# Substitutions in a minibinder against a HicB family antitoxin

The target is a type II toxin-antitoxin system HicB family antitoxin from Cyanophyceae.

Target sequence: MTVSNVFDGYTIDLFQDEDGDWLARLTEMPSVPAFADSPQGAITELETAWQGVKKSYRKHGDPIPIIETISAKS

Starting minibinder sequence: SYITIPEAKELLKKYIKILIKAGIKITPMLSRAIVAAFAAALNPEDAEEFIANGDAIMKQLTKEAKEELAQ

A model of the two together, with the target as the first chain:
Amino acid sequence: MTVSNVFDGYTIDLFQDEDGDWLARLTEMPSVPAFADSPQGAITELETAWQGVKKSYRKHGDPIPIIETISAKS
Amino acid sequence: SYITIPEAKELLKKYIKILIKAGIKITPMLSRAIVAAFAAALNPEDAEEFIANGDAIMKQLTKEAKEELAQ
């Protein structure tokens, strides 16, 4: 599944586990997952998780790992 | 709606198992980012506690995940 703009070009990996929980994650950035009881809920939680992860990178002064495969470097 | 810290730990351990099975190394930077991702599901007070203890939480849960996968 190809990514939306809210995920800054990352692709979303979405599947249901053996417990019936839905897992959404950024395929290229495995540090950003979310779980929910439904596929829509997992994507919504992933948006929240992605914002929290970006905030953590900014707070620590770390560069946010950004997928640049679509855009040329300057 | 928020989840509890124990619920976040169980989900985090489940995810660590997924990363291990995929052959993904959990570096310190990845570890901190994962903690931040799960903390986003916690209320602000629990999130602060979770992040403050994140290194210890990740170390313990990774150990547990490896032991459980070895069974």

All structures and binding changes here are computed predictions, not measurements.

1. The starting design is the first incumbent, the best design so far. The first mutant carries L11F in the binder's first helix, where leucine rests against target F35. The substitution is predicted to leave binding about the same, and the incumbent stays. The phenylalanine still meets F35 and also reaches target D21, so the site appears to have room for a larger hydrophobic group without rewarding it.

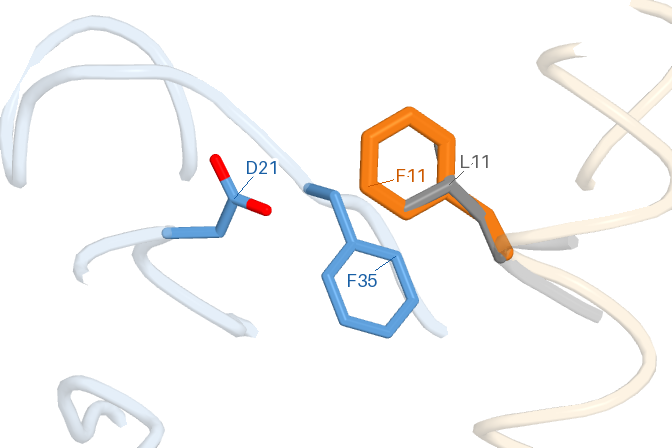
L11F beside target D21 and F35, with the old side chain in gray, the new one in orange and target residues in blue. In every panel, a dashed line is a polar contact in that particular model; the description keeps to bonds found in a majority of the models.

2. K14L replaces a first-helix lysine that forms salt bridges with target D17, D19 and D21 and lies against F35. This mutant is predicted to weaken binding and is set aside. It cannot be placed reliably on the target, so its contacts are unknown. Leucine might suit the aromatic ring, but it has no charge to offer the aspartates, which is the likely cost.

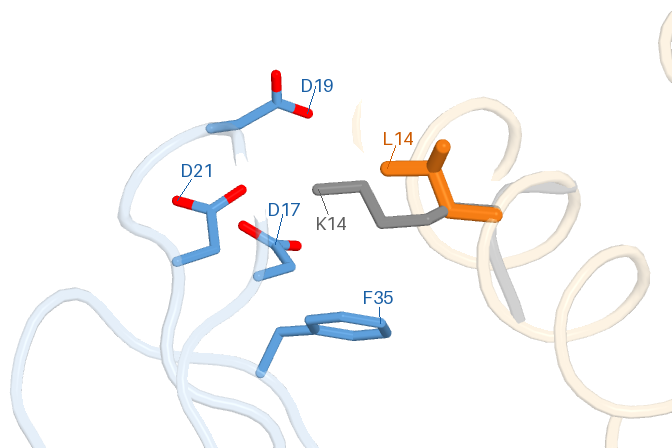
K14L laid onto the incumbent's pose, with target D17, D19, D21 and F35.

3. In the second helix, A37E changes an alanine that only grazes target S31, V32, P33, A49 and V53. Binding is predicted to weaken, and alanine stays. No dependable bound arrangement emerges. A long, charged side chain probably fits poorly in this confined, largely nonpolar space.

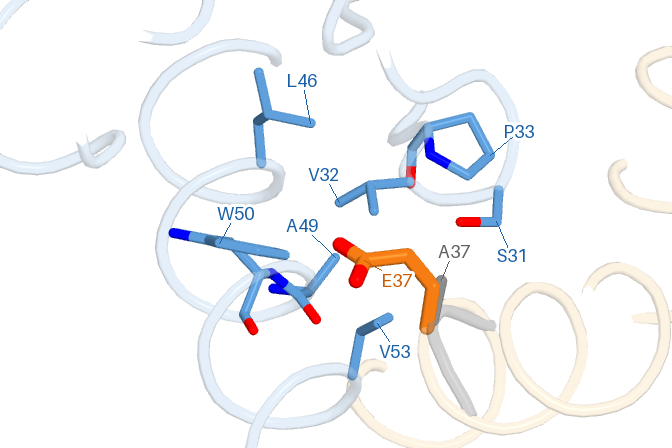
A37E superimposed on the incumbent's pose, among target residues including S31, V32, P33, A49 and V53.

4. L19F enlarges a first-helix residue that makes glancing contact with target P30. The substitution is predicted to weaken binding and is dropped. The mutant's placement is uncertain, and so small an original contact explains little. The ring may crowd the target or disturb the binder's own packing.

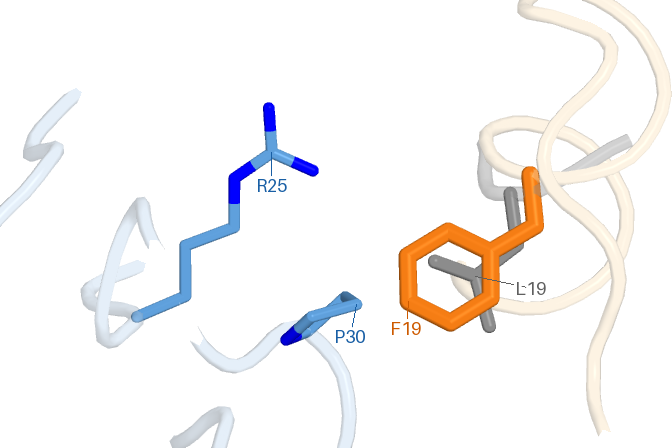
L19F overlaid on the incumbent's pose, near target R25 and P30.

5. A36V adds bulk where the binder's second helix sits against target V53. The prediction is weaker binding, so the incumbent is unchanged. There is no trustworthy complex to inspect, but alanine may already fill the available gap. Valine also branches close to the backbone, which generally makes it less comfortable in a helix.

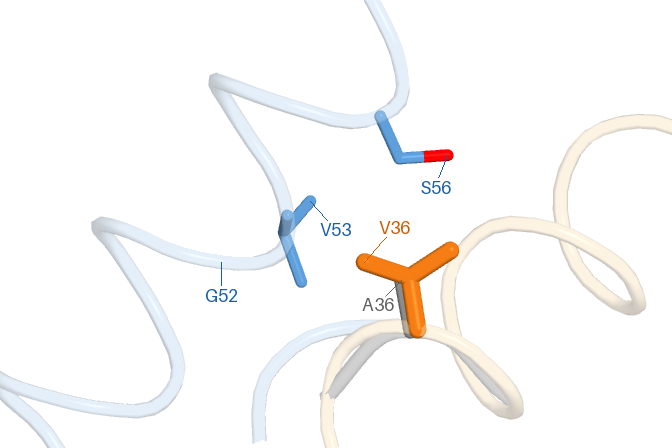
A36V laid onto the incumbent's pose, with target G52, V53 and S56.

6. A22E alters a first-helix alanine that has no consistent contact with the target. It is predicted to strengthen binding greatly, and this mutant becomes the incumbent. The glutamate forms a salt bridge with target R25. Elsewhere, binder Y15 gains a hydrogen bond to that same arginine, and binder K14 now packs against target D17. The new charge pair plausibly steadies this whole stretch of the interface.

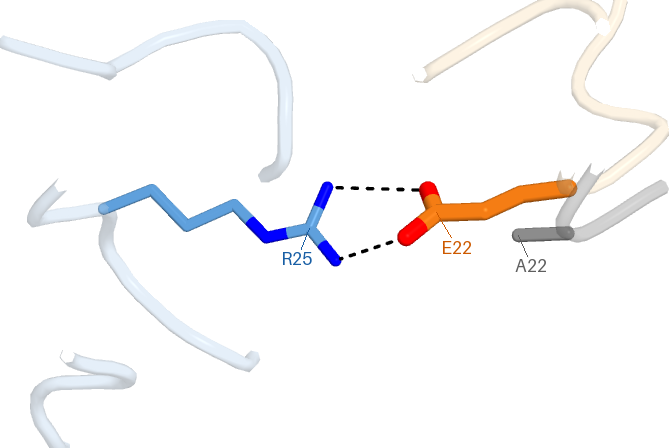
A22E and target R25.

7. K14L is now made in the incumbent carrying E22, where the lysine pairs with target D17, D19 and D21 and packs against D17 and F35. It is predicted to weaken binding sharply, and lysine is retained. Once more the mutant has no well-defined position on the target. The salt bridge at binder position 22 apparently cannot stand in for a positive charge at the acidic cluster.

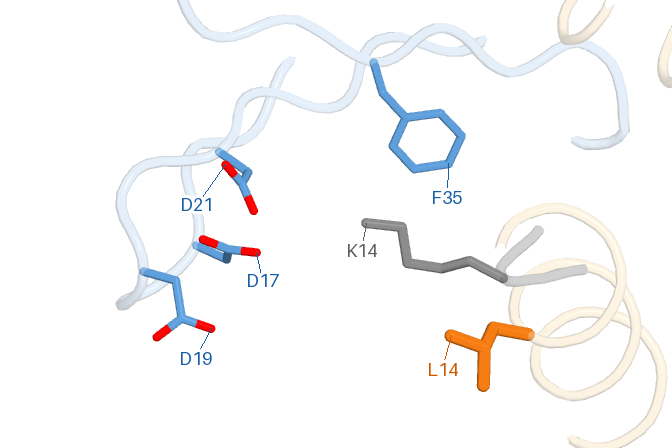
K14L with target D17, D19, D21 and F35.

8. E22V exchanges the glutamate that pairs with target R25 for a short hydrophobic residue. Much weaker binding is predicted, so E22 stays. The bound geometry is unresolved. Since alanine and valine both fare much worse than glutamate here, the advantage probably lies in a negative charge with enough reach to meet the arginine.

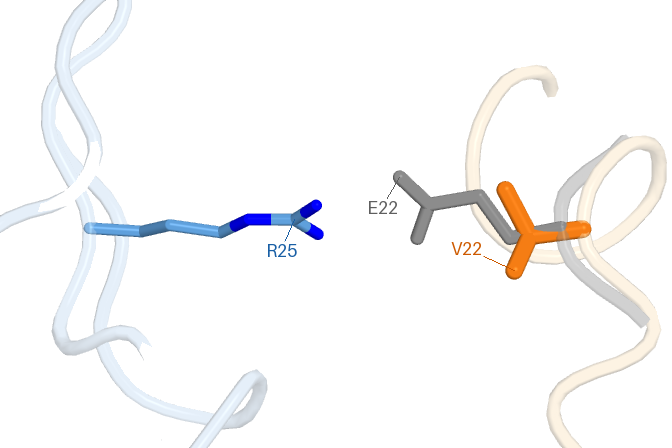
E22V superimposed on the incumbent's pose, beside target R25.

9. F38E replaces a second-helix phenylalanine that lies against target P33 and F35. This mutant is predicted to weaken binding substantially and is not kept. No reliable complex is obtained. Proline and phenylalanine present nonpolar surfaces, and a carboxylate pressed against them would likely give up its surrounding water without gaining a partner.

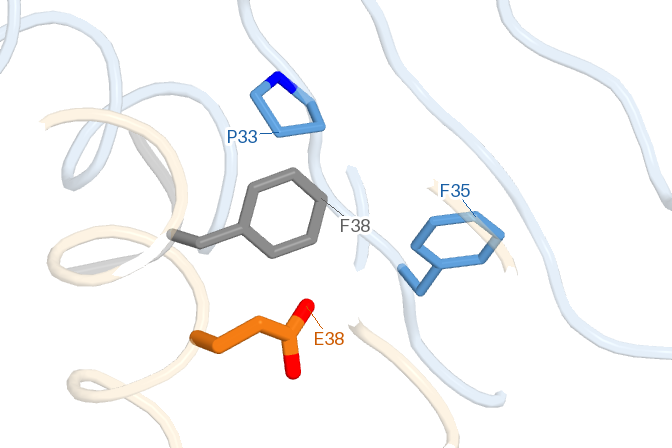
F38E next to target P33 and F35.

10. R32Q removes the charge from a second-helix residue that forms a salt bridge with target D62. Binding is predicted to weaken, and arginine remains. The glutamine only brushes D62. Although still polar, it is shorter and neutral, so the lost ion pair is the simplest explanation.

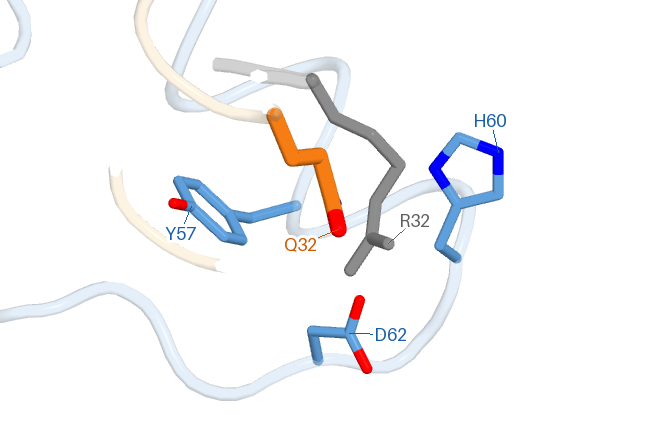
R32Q with target Y57, H60 and D62.

11. A37S adds a hydroxyl to the alanine that lightly contacts target S31, V32, P33, A49 and V53. The substitution is predicted to strengthen binding and joins A22E in the incumbent. The serine hydrogen-bonds to the backbone of target S31, and a backbone-to-backbone hydrogen bond appears between binder I34 and S31. Taken with A37E, this suggests that the site accepts a polar group that is small and finds a partner.

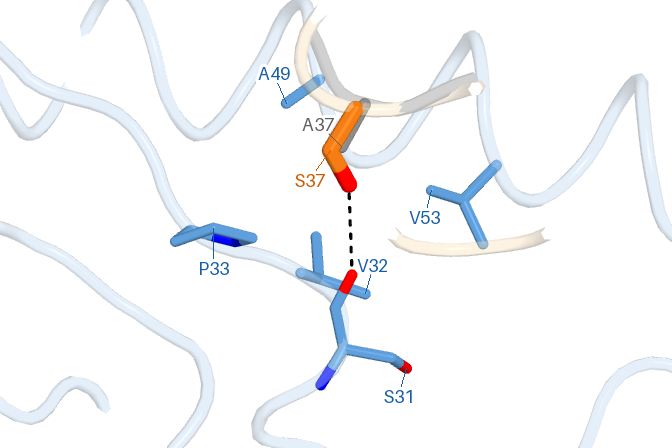
A37S among target S31, V32, P33, A49 and V53.

12. L11E puts an acid in place of the leucine resting on target F35. It is predicted to weaken binding severely, and the incumbent stands. The mutant settles into no convincing pose. Two penalties may combine here: the hydrophobic contact is given up, and a negative charge arrives near target D21.

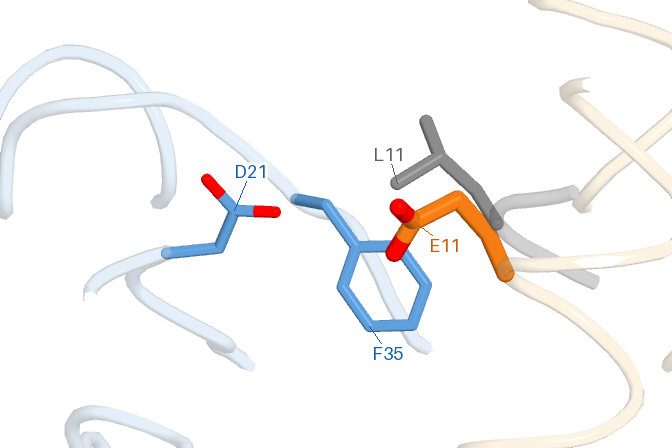
L11E beside target D21 and F35.

13. L11V shortens that same leucine against target F35 while keeping it hydrophobic. The prediction is far weaker binding, so leucine stays. Valine still touches F35, but binder K14 loses its packing against target D17 and F35. With phenylalanine tolerated and glutamate disfavored, position 11 seems to need a nonpolar side chain large enough to support the lysine one helical turn away.

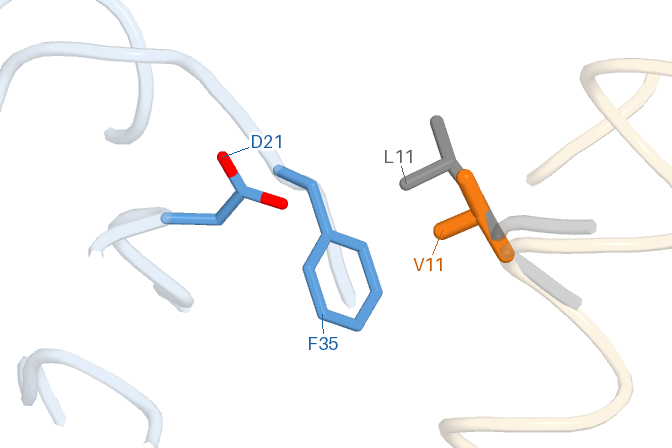
L11V with target D21 and F35.

14. F38Y adds a hydroxyl to the ring that contacts target P33 and F35. Binding is predicted to weaken greatly, and the mutant is discarded. Tyrosine keeps those contacts, while binder K14 loses its packing on F35, a change that hardly accounts for so large an effect. As with glutamate at this position, a polar group may be costly in nonpolar surroundings.

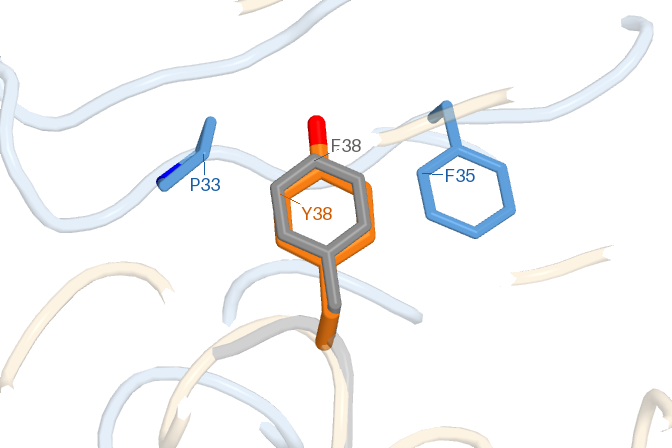
F38Y alongside target P33 and F35.

15. R32M replaces an arginine that, in the current incumbent, lies against target H60 as well as pairing with D62. This mutant is predicted to weaken binding by a wide margin and is not carried forward. Methionine finds no lasting target contact. Binder I24 and A36 lose their packing on target P30 and V53, respectively, and the backbone bond from binder I34 to target S31 disappears. Meanwhile, binder I18 meets target F15, and binder E22 comes close to the like-charged target D13. The binder seems to shift, and both this result and R32Q point to the salt bridge as an anchor.

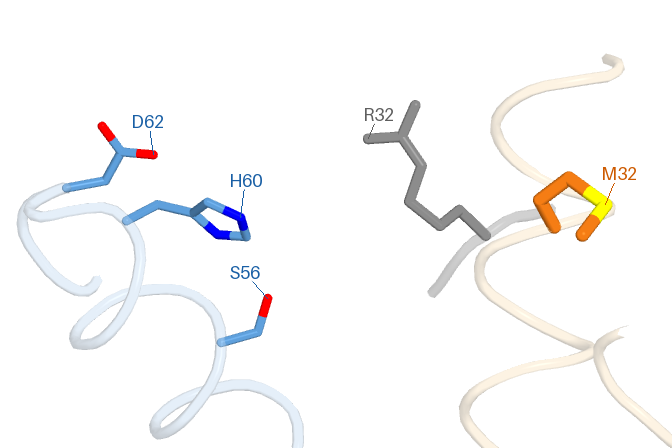
R32M with target S56, H60 and D62.

16. Y15D changes a first-helix tyrosine that packs against target L23, R25, P33 and F35 and hydrogen-bonds to R25 and the backbone of P30. Much weaker binding is predicted, and tyrosine is kept. The mutant cannot be positioned with confidence. Aspartate might look like a partner for R25, but it is probably too short and too polar to replace a ring that spans this much surface.

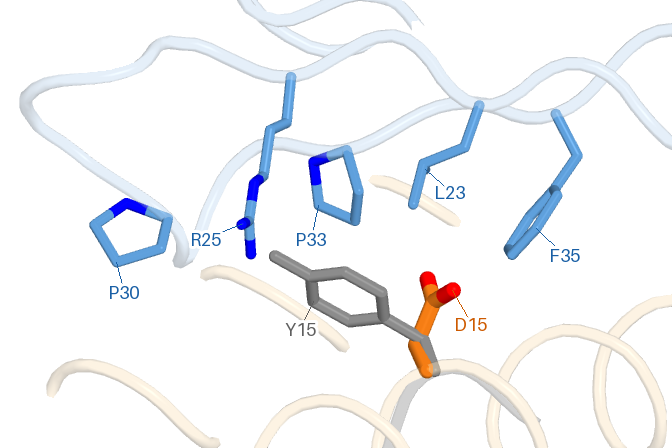
Y15D overlaid on the incumbent's pose, with target L23, R25, P30, P33 and F35.

17. A33D places an acid in the second helix, where the incumbent's alanine only skims target S31 and V53. It is predicted to strengthen binding greatly, and the mutant becomes the incumbent. The aspartate hydrogen-bonds to target S31 and Y57 and packs against both. Binder M29 also gains contact with Y57, and binder R32 adds a hydrogen bond to target H60. The serine and tyrosine hydroxyls likely give the short carboxylate the donors it needs, helping to seat the helix.

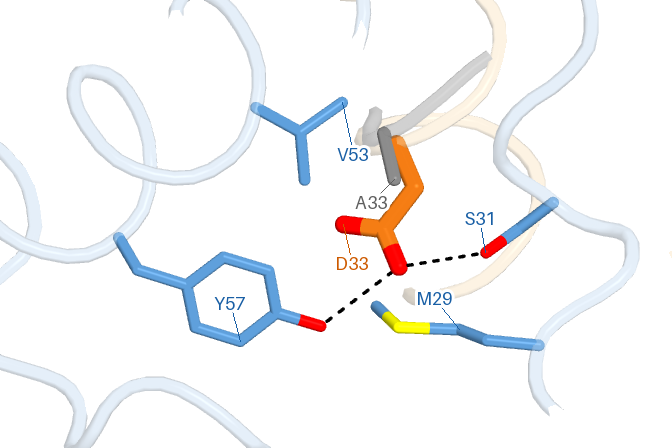
A33D among target M29, S31, V53 and Y57.

The best design overall carries A22E/A33D/A37S and is predicted to bind far more strongly than the starting design, with a confidently modelled interface.

Final sequence: SYITIPEAKELLKKYIKILIKEGIKITPMLSRDIVASFAAALNPEDAEEFIANGDAIMKQLTKEAKEELAQ

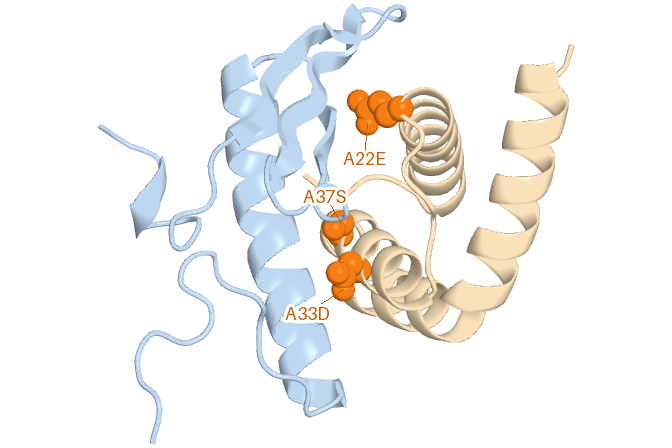
The whole final complex, with the target in pale blue, the binder in pale orange and the side chains of A22E/A33D/A37S as orange spheres.

Against this target, the predictions favor a hydrophobic center flanked by complementary charges. Binder L11, Y15 and F38 cover the surface around target P33 and F35. Position 11 suits a sizeable nonpolar residue, leucine or phenylalanine. Position 15 suits tyrosine, which both packs and hydrogen-bonds, and position 38 suits phenylalanine. Around this center, the favored charges are lysine at 14 for target D17, D19 and D21, glutamate at 22 for target R25, and arginine at 32 for target D62. Binder K21 also pairs with target E18 in the final model, though no mutant tests its contribution.

Along the second helix, the predictions favor short side chains matched to their neighbors: aspartate at 33 for target S31 and Y57, serine at 37 for the backbone of S31, and alanine at 36 against target V53.

They disfavor removing the charge at binder positions 14, 22 or 32, and placing acids at 11, 15, 37 or 38. They also warn against several changes that look conservative, namely valine at 11 or 36, phenylalanine at 19 and tyrosine at 38. Added polarity is predicted to help where it meets a specific partner, either an opposite charge or a hydrogen-bonding group within reach.